What a helical, leucine-rich groove asks of a two-helix binder

How does a small protein hold on to a surface that is mostly grease, with a few charges scattered through it? That is the problem posed by this site on a bacterial cyclic nucleotide-binding domain-containing protein. The site is built from helices, and most of what it shows is leucine, alanine and phenylalanine. A binder has to cover that oily surface with side chains of fitting size and still satisfy the charged groups around it. Domains of this family are best known for sensing small cyclic nucleotides such as cAMP.

The target's sequence is: MDLSLLKHLPAVAFAPGQVVITEGQPLAGLYFLESGEVEVLKEGELIAEVYEPGAVFGDMAFLLGTTPTATVKALTETVFRHVSDPAVFFATTPGVALHTATILARRLDSLNRYLVDIKHQFRDRSDHLGMIDEMLDALMHKHPRNIPRRPQDD
The starting binder, a minibinder of 79 residues, is: NDDNKEALRLARIIARLLEETEESMRDIPRQIEEIEDDDDDDDEEELEEIGEELEDLADSKEEITKKLKKLLEILKKSQ

Modelled complex:
């Protein structure tokens, strides 16, 4: 996505320690990080520190149609570009759909890494828990569908 | 336009499947610890239940992959 497209959006600023998005509260739209650093907290646990310009927040709550599942808090003085109507933004802004697909693909890759991590925890176990490695090995070698004959789902 | 609407619909379905799959995955380590901590004779049934959950996870991953490929195909056409 071309970040220059964000320059026409309103800028909103947050001081260190201010909460940008609160887990469980109504979403006010999307926030694209322009400058500064934030931390992301889920159920009180720190899950990420983010400083990359162009990072987006609130996108998953928008896609899910739910309240945010994580809190975003400014670590430093932080500026975002704010999108008040994400559905319109998605429909009218070039490259947003591909950017969204990239985010979803990264989450799928994280699921794969999680399964590998579980497999490695139980590798070479000689007790009953060693079966977890074998079960995951069999399941993870299951091929992605190469030639599915199923119709699409819409 | 219709391709953007379809892309958004698929993105929402994928996001939901990811969220559901991630929630199921978070409980597996706890279930495994319960087997390790529990000295009773039910370990085989408990392992079979975890195996079924792992199979459901693998099936969910495959479905997410399929829908993501479809989303990318729509985006390629809509240039």
């Amino acid at each position: 996505m071309d970040l220059s497209l964000l320059k026409h959006l309103p800028a909103v600023a947050f001081a260190p320690g201010q909460v940008v998005i609160t887990e469980g509260q109504p979403l006010a739209g999307l926030y694209f990080l322009e400058s500064g650093e934030v931390e992301v907290l889920k159920e009180g646990e720190l899950i990420a520190e983010v400083y990359e310009p162009g990072a987006v927040f609130g996108d998953m709550a928008f896609l899910l149609g739910t309240t945010p599942t994580a809190t975003v808090k400014a670590l430093t003085e932080t500026v975002f570009r704010h999108v008040s109507d994400p559905a319109v933004f998605f429909a009218t802004t070039p490259g947003v759909a591909l950017h969204t697909a990239t985010i979803l693909a990264r989450r799928l890759d994280s699921l794969n890494r999680y399964l590998v991590d579980i497999k490695h925890q139980f590798r070479d176990r000689s007790d009953h828990l060693g079966m977890i490695d074998e079960m995951l090995d069999a399941l993870m070698h299951k091929h992605p569908r190469n030639i599915p004959r199923r119709p699409q789902d819409d | 336009n219709d391709d953007n609407k379809e892309a958004l619909r698929l993105a929402r379905i994928i996001a939901r499947l990811l969220e559901e799959t991630e929630e199921s995955m978070r409980d597996i380590p706890r279930q495994i610890e319960e087997i390790e901590d529990d000295d009773d004779d039910d370990d085989e049934e408990e392992l079979e239940e975890i195996g079924e959950e792992l199979e459901d996870l693998a099936d969910s991953k495959e479905e997410i992959t399929k829908k993501l490929k479809k989303l990318l195909e729509i985006l390629k056409k809509s240039q």

Where do the two proteins meet? Two binder helices lie against the target. On the first, Leu8 packs on the target's Phe62 and Phe90, Ile14 on its Leu104, and Leu18 on Leu104, Arg107, Leu108 and Leu111. Glu19 and Glu22 both form salt bridges with the target's Arg107. On the second, Ile64 packs on the target's Leu108, Leu68 on its Ala101 and Ala105, and Leu75 on its Ala97 and Leu98.

How far can the answers below be trusted? Structures and binding effects alike are computed, not measured; they are plausible, but they remain predictions. Each step changes the best design so far, the incumbent, and is compared with it.

How would you rate R26N + I64F as a modification to the binder's binding? Harmful, most likely, and by a large margin. In the starting design, Arg26 on helix 1 only grazes the target's Tyr114, while Ile64 on helix 2 packs on its Leu108. With Asn26 and Phe64 in place, the model finds no binding arrangement it trusts, so there are no new contacts to read. A larger aromatic ring at 64 may not fit where isoleucine did, but the two substitutions are not separated. The starting design stays the incumbent.

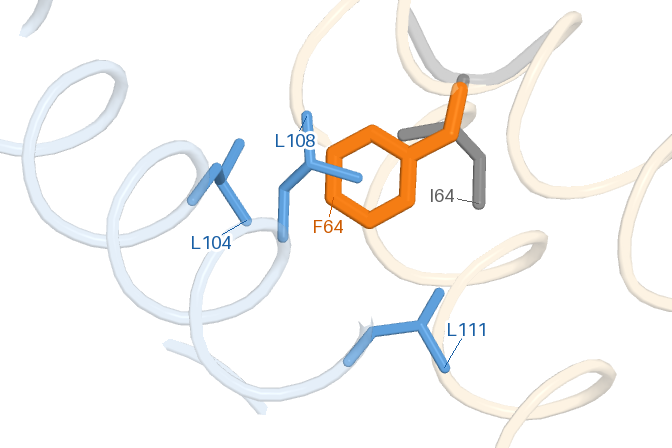
Close-up of I64F, with the old side chain in gray, the new one in orange and the target's Leu104, Leu108 and Leu111 in blue. The close-ups each come from a single predicted structure, whose polar contacts are dashed; only those that persist from model to model count as bonds in the text.

What is the expected binding outcome of A7M + A58D? Probably improved binding. Ala7, on helix 1, has only slight contact with the target's Phe90 and Ala97, and Met7 packs on both. Ala58, on helix 2, lies near the target's Leu139, and Asp58 hydrogen-bonds to its His143 instead. Some packing is lost elsewhere: Leu18 leaves Leu108, Glu22 leaves Leu111 and Leu71 leaves Ala101. The longer, oily methionine probably suits its greasy neighbors, though the gain belongs to the pair. Both substitutions are carried forward in a new incumbent.

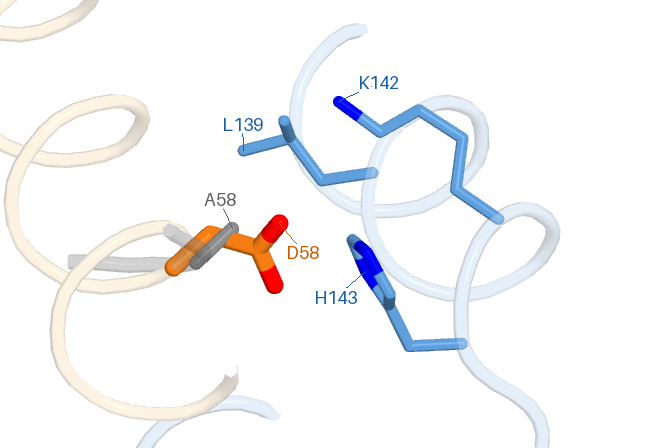
Close-up of A58D, with the target's Leu139, Lys142 and His143.

Is R12K + L75I harmful or helpful? Helpful, apparently, for predicted binding. Arg12 packs on the target's Phe62 and Leu63, and Lys12 keeps only Leu63. On helix 2, Ile75 packs on the target's Ala97 and Leu98 just as Leu75 did. The visible gains are elsewhere, where Leu18 regains Leu108, Glu22 regains Leu111 and Leu71 regains Ala101, while Leu47 gives up Met135. The recovered packing may account for the improvement, but neither substitution can be credited alone. The incumbent now also carries Lys12 and Ile75.

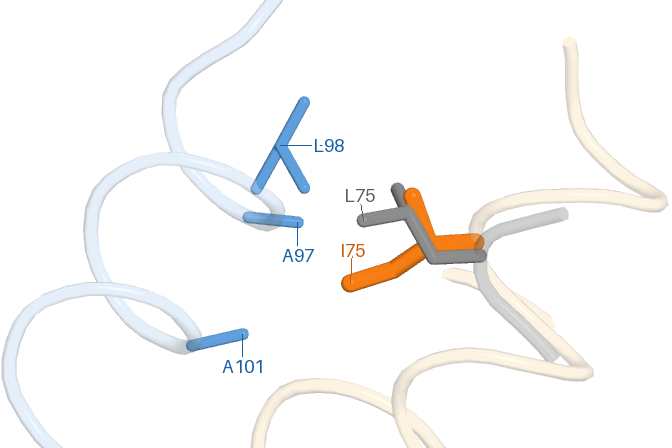
Close-up of L75I, with the target's Ala97, Leu98 and Ala101.

Pick the right word for the predicted binding of the E19S + P29M + E62S variant: stronger or weaker? Neither; about equal. Ser19 still packs on the target's Leu64 but has no charge, so the salt bridge with Arg107 is gone. Met29 keeps Pro29's packing on Tyr114 and adds Ile118. Position 62, on helix 2, has only marginal contact with His143 either way. Leu57 gains Leu115, while Leu18 loses Leu111 and the backbone of Met25 loses its hydrogen bond to Tyr114. The added packing may offset the lost polar contacts. The incumbent is unchanged.

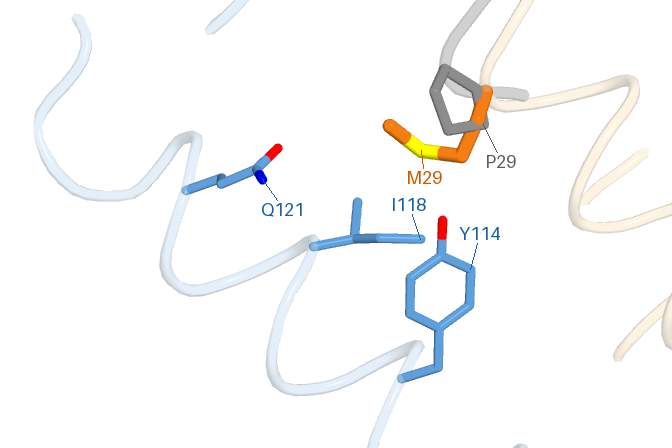
Close-up of P29M, with the target's Tyr114, Ile118 and Gln121.

Real talk, is D40K + E62F bad news for binding? No, it's neutral news, as far as the model can tell. Residue 40, at the start of helix 2, has no steady contact with the target as aspartate or as lysine. Phe62 does pack on the target's His143, which Glu62 hardly met. Glu55 and Asp59 also gain salt bridges with the target's Lys142, and Lys69 gains packing on its Asn146. These extra contacts bring no predicted benefit, and the contacts alone don't say why. The incumbent stays.

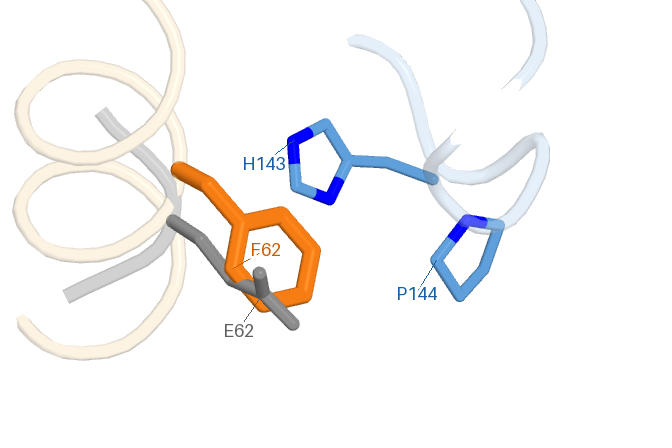
Close-up of E62F, with the target's His143 and Pro144.

Would N4A + K12R hurt how this binder sticks to the target? Likely no real effect. Asn4, near the start of helix 1, uses its side chain to hydrogen-bond to the backbone of the target's Ala91 and also packs on that residue. Ala4 keeps only the packing. Arg12 recovers Phe62 alongside Leu63 and hydrogen-bonds to the backbone of Phe62. A polar contact lost at one position and gained at another may roughly cancel. Neither substitution is kept.

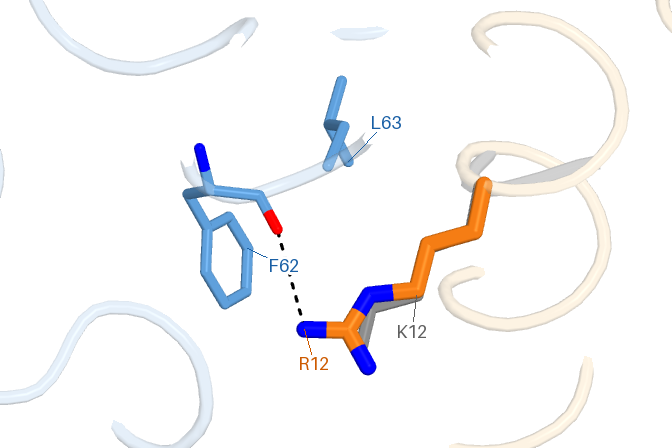
Close-up of K12R, with the target's Phe62 and Leu63.

How would you rate E22Q + I32N as a modification to the binder's binding? Harmful, most likely, and heavily so. In the incumbent, Glu22 forms a salt bridge with the target's Arg107 and packs on its Leu111, while Ile32 packs on Phe122, Leu129 and Ile132. The variant yields no pose the model stands behind. Glutamine cannot supply glutamate's charge, and asparagine puts a polar group where an oily one sat, so either substitution could be to blame. The incumbent holds.

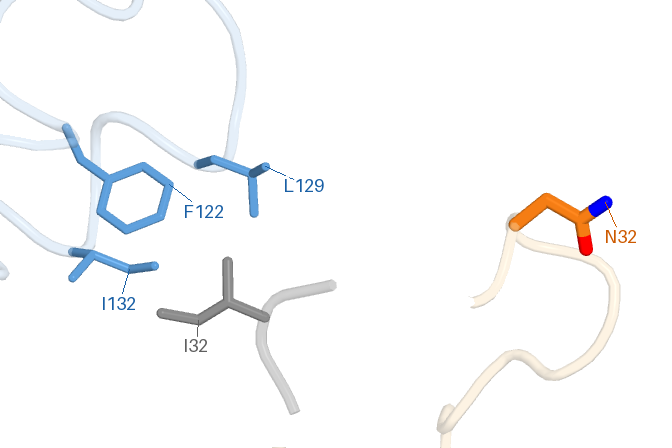
Close-up of I32N, the variant laid onto the earlier design's pose, with the target's Phe122, Leu129 and Ile132.

What is the expected binding outcome of L18V + E36S? Probably unchanged binding. Leu18 packs on the target's Leu104, Arg107, Leu108 and Leu111, and the smaller Val18 keeps only Arg107. Glu36, near the end of helix 1, has a salt bridge with Arg125 and packs on Leu129, and Ser36 has no steady contact at all. The one listed gain is Pro29 packing on Ile118. So many losses would suggest weaker binding, and the contacts don't explain why none is predicted. The incumbent remains.

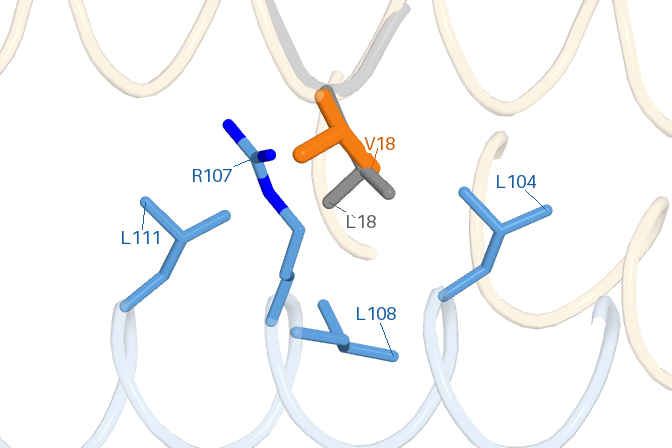
Close-up of L18V, with the target's Leu104, Arg107, Leu108 and Leu111.

Is M25A + I32L + E36D harmful or helpful? Helpful, apparently, in the model's estimate. Met25 packs on the target's Leu111, Tyr114 and Leu115 and makes a backbone hydrogen bond to Tyr114; Ala25 keeps only packing on Tyr114. Leu32 holds on to Phe122 but exchanges Leu129 and Ile132 for Gln121 and Arg125. Asp36 loses both the salt bridge with Arg125 and the packing on Leu129. Elsewhere, Pro29 trades Tyr114 for Ile118 and Gln121, Asp43 gains Leu129, and Leu18 and Glu22 both lose Leu111. The smaller alanine may let the helix settle differently, but the contact list doesn't settle the matter. All three substitutions join the incumbent.

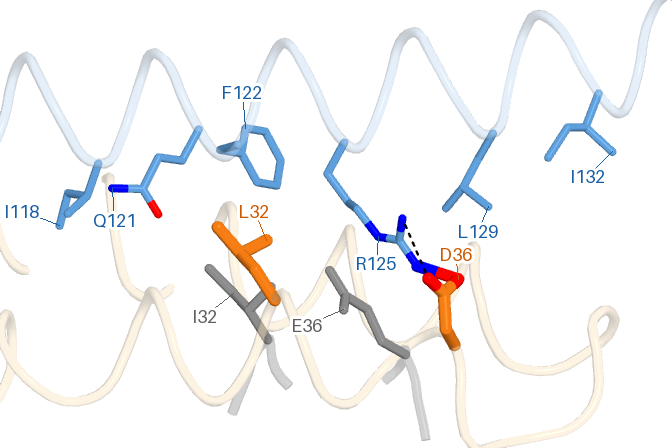
Close-up of I32L + E36D, with the target's Ile118, Gln121, Phe122, Arg125, Leu129 and Ile132.

Pick the right word for the predicted binding of the P29Q + S78M variant: stronger or weaker? Weaker, by a wide margin. Pro29 packs on the target's Ile118 and Gln121. Gln29 keeps Ile118 and hydrogen-bonds to Gln121, which looks like a fair exchange. Residue 78, near the end of helix 2, has no steady contact as serine or methionine. Arg26 gains Tyr114, but Ile28 loses Ile118, Asp43 loses Leu129 and Leu68 loses Ala101. That scattered loss of packing may contribute, though which substitution causes it is unclear. The incumbent is kept.

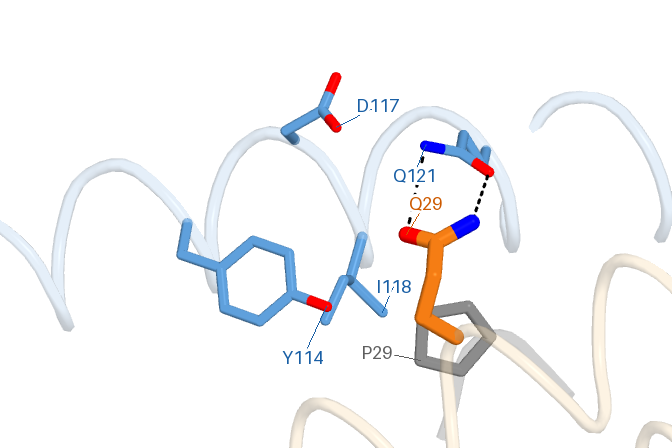
Close-up of P29Q, with the target's Tyr114, Asp117, Ile118 and Gln121.

Real talk, is N4W + A15L bad news for binding? Yes, predicted binding suffers badly. Trp4 still packs on the target's Ala91 but loses Asn4's hydrogen bond to that residue's backbone. Leu15 actually touches more than Ala15 did, adding Met60 and Leu104 to Leu63 and Leu64. Losing the hydrogen bond is unlikely to be the whole story, since N4A lost it too, beside K12R, with no real change. Added bulk at one or both positions is a plausible cause. Neither substitution is carried forward.

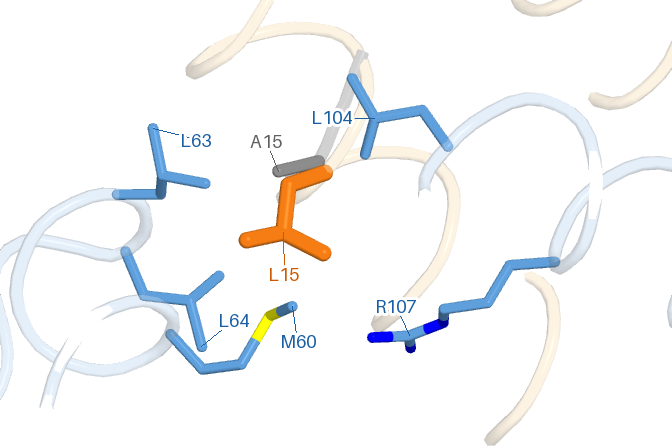
Close-up of A15L, with the target's Met60, Leu63, Leu64, Leu104 and Arg107.

Would L8M + L18V + D58E hurt how this binder sticks to the target? Yes, it's predicted to hurt. Met8 packs on the same target residues as Leu8: Phe62, Ala87 and Phe90. Val18 again keeps only Arg107, losing Leu104 and Leu108. Asp58, which in this incumbent forms a salt bridge with the target's Lys119, becomes a glutamate that keeps the bridge and also packs on that lysine. Leu47 gains Met131. The narrower valine is the visible loss, yet L18V made no real difference beside E36S, so the cause stays open. The incumbent stands.

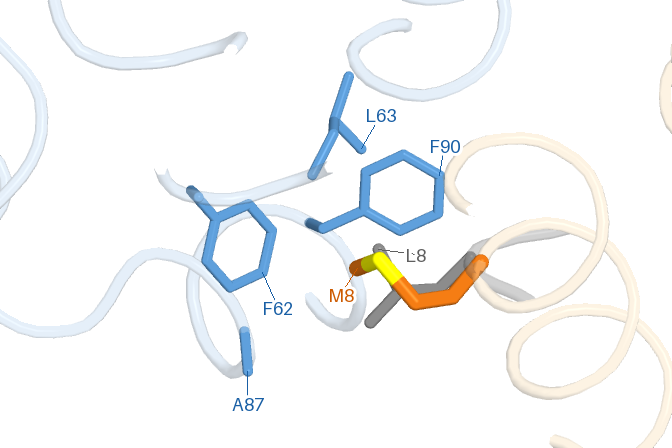
Close-up of L8M, with the target's Phe62, Leu63, Ala87 and Phe90.

How would you rate K61R + S78M as a modification to the binder's binding? Harmful, most likely. Lys61, on helix 2, packs on the target's Leu115, and Arg61 packs on both Leu115 and Asn112. Position 78 again has no steady contact before or after. The only listed loss is Asp43's packing on Leu129. The contacts don't account for the drop. S78M has now appeared in two weakened variants, each time with a partner, so it is under suspicion but not isolated. Nothing is carried forward.

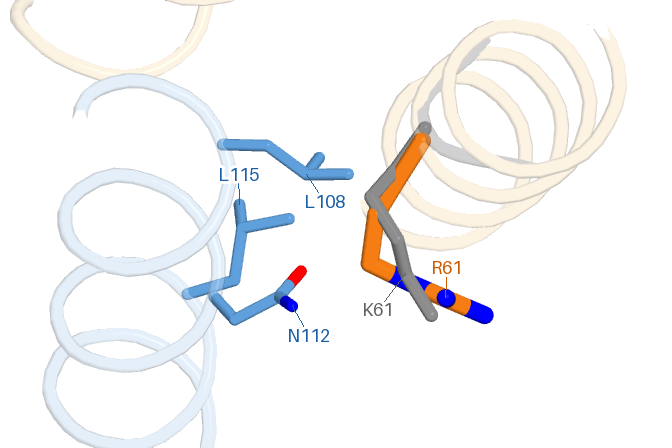
Close-up of K61R, with the target's Leu108, Asn112 and Leu115.

What is the expected binding outcome of K12Y + I14V + I50D? Probably diminished binding, and sharply. In the incumbent, Lys12 packs on the target's Leu63, Ile14 on its Leu104, and Ile50, on helix 2, on its Phe122. The variant leaves the model without a dependable pose, so none of the new side chains can be placed. Putting a charged aspartate where isoleucine met an aromatic ring is an obvious suspect, but three substitutions arrive together. The incumbent is unchanged.

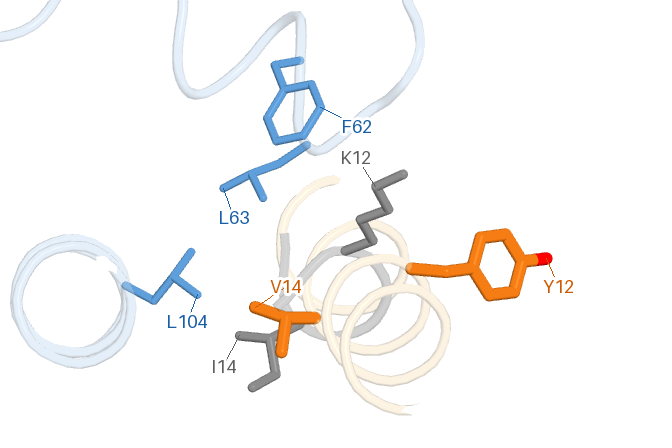
Close-up of K12Y + I14V, the variant laid onto the earlier design's pose, with the target's Phe62, Leu63 and Leu104.

Is K12Y + R26L harmful or helpful? Harmful, apparently, with a large predicted loss. Tyr12 packs on the target's Leu63 and Leu64, one residue more than Lys12 reached. Leu26 packs on Tyr114, which Arg26 only brushed. Leu68 gains Leu104, and Ala15 loses Leu64. On contacts alone this looks no worse, so they don't explain the result; the bulky ring at 12 may simply be a poor fit. The incumbent remains.

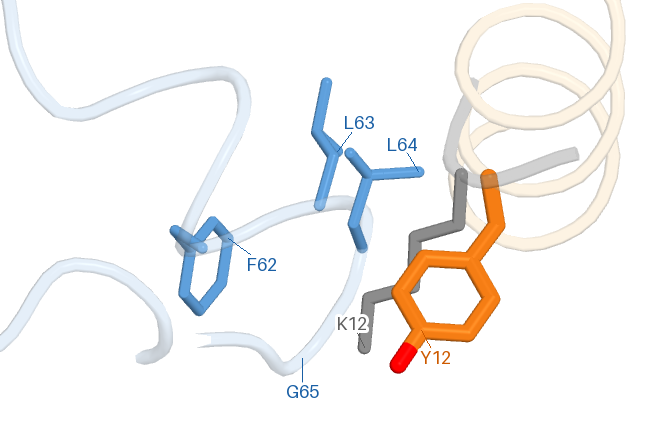
Close-up of K12Y, with the target's Phe62, Leu63, Leu64 and Gly65.

Pick the right word for the predicted binding of the I14M + R26L variant: stronger or weaker? Neither; about equal. Met14 packs on the target's Leu104 as Ile14 did, one oily side chain standing in for another. Leu26 again packs on Tyr114, while Pro29 loses Gln121 and Leu68 loses Ala101. Since R26L is tolerated here, the large loss in the previous step points toward K12Y, unless I14M masks some harm. The incumbent stays in place.

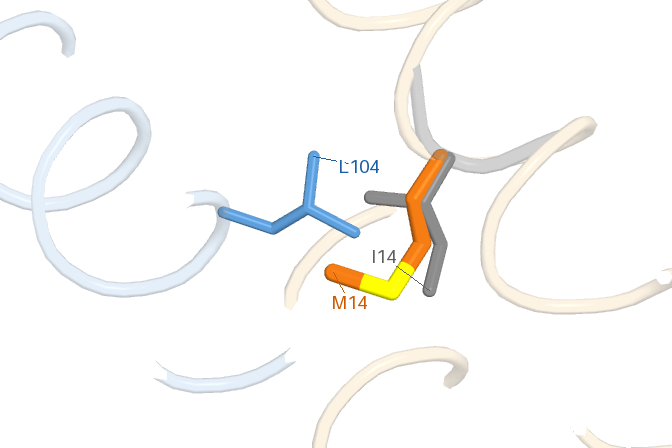
Close-up of I14M, with the target's Leu104.

Real talk, is L18V + E19D + R26A bad news for binding? No, it's neutral news by the model's reckoning. Val18 once more keeps Arg107 and drops Leu104 and Leu108. Asp19 still packs on the target's Leu64 but loses Glu19's salt bridge with Arg107, perhaps because its side chain is shorter. Ala26 brushes Tyr114 much as Arg26 did. Glu22 also pairs with Arg107 in the incumbent, which may soften the loss at 19. None of the three is adopted.

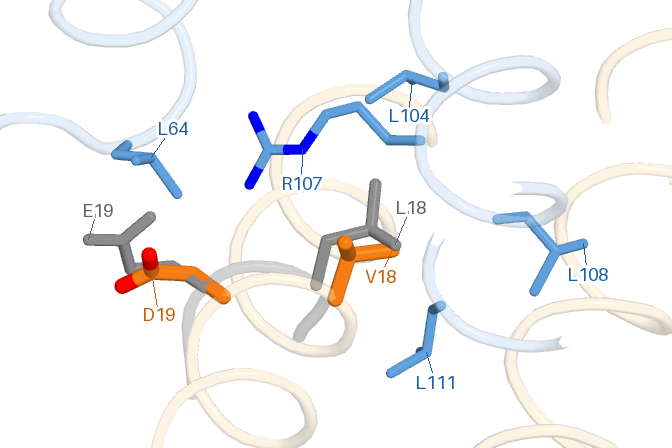
Close-up of L18V + E19D, with the target's Leu64, Leu104, Arg107, Leu108 and Leu111.

Would I14L + A25G + L32I hurt how this binder sticks to the target? Likely no real effect. Leu14 keeps the packing on the target's Leu104, and Ile32 keeps all of Leu32's packing on Gln121, Phe122 and Arg125. Gly25 gives up Ala25's packing on Tyr114 but makes a backbone hydrogen bond to it. Pro29 swaps packing on Gln121 for a backbone hydrogen bond there and also packs on Tyr114, while Glu33 gains a hydrogen bond to Gln121. Swapping oily side chains of similar size probably changes little. The incumbent is not replaced.

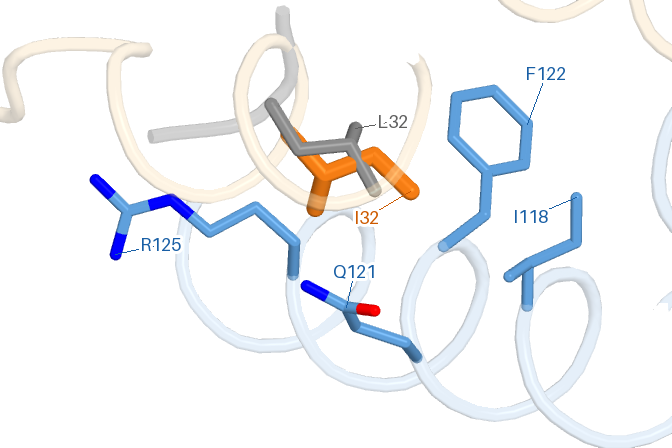
Close-up of L32I, the old binder laid onto the new pose, with the target's Ile118, Gln121, Phe122 and Arg125.

Which design is the overall best? It is the one carrying A7M + A58D + R12K + L75I + M25A + I32L + E36D. Its binding is predicted to be far stronger than the starting design's, and the model is confident in its interface.

The final binder's sequence is: NDDNKEMLRLAKIIARLLEETEESARDIPRQLEEIDDDDDDDDEEELEEIGEELEDLDDSKEEITKKLKKLLEIIKKSQ

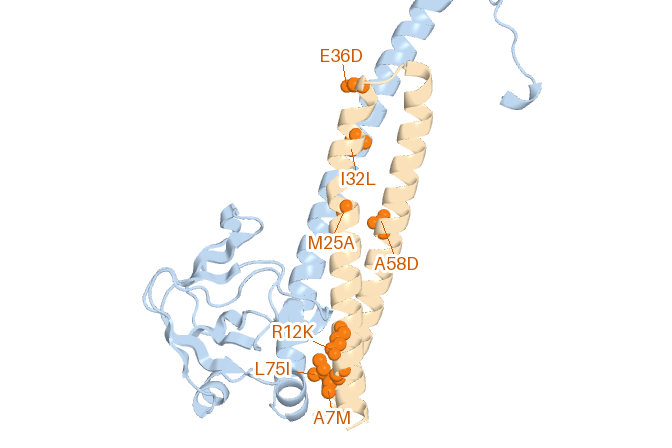
The whole final complex, with the target in pale blue, the binder in pale orange and the side chains that differ from the start as orange spheres.

So what does this target want from a binder? The predictions favor two helices presenting a continuous oily face. On helix 1, that face includes Met7, Leu8, Ile14, Leu18, Ile28 and Leu32; on helix 2, Leu47, Ile50, Leu54, Leu57, Ile64, Leu68, Leu71 and Ile75. Position 14 seems to accept isoleucine, leucine or methionine, and position 32 leucine or isoleucine. Position 18 appears forgiving, since valine is neutral in two of its three combinations.

Where does charge help? Glu22 faces the target's Arg107 and Asp58 its Lys119, so acidic side chains make sense at both. Glu19 also pairs with Arg107, but serine and aspartate there come out about even within their combinations. At position 12, lysine or arginine looks suitable.

What is best avoided? Tyrosine at 12 has the strongest case against it, with large predicted losses in both of its combinations. Polar or charged side chains at the oily positions 32 and 50, and a phenylalanine at 64, each appear in variants with no trusted pose, though always with company. Tryptophan at 4 and leucine at 15 share one large loss, so small side chains look safer there. Glutamine at 29 and methionine at 78 also deserve caution. And because several variants gain contacts without gaining predicted strength, how well a side chain fits seems to matter more than how much it touches.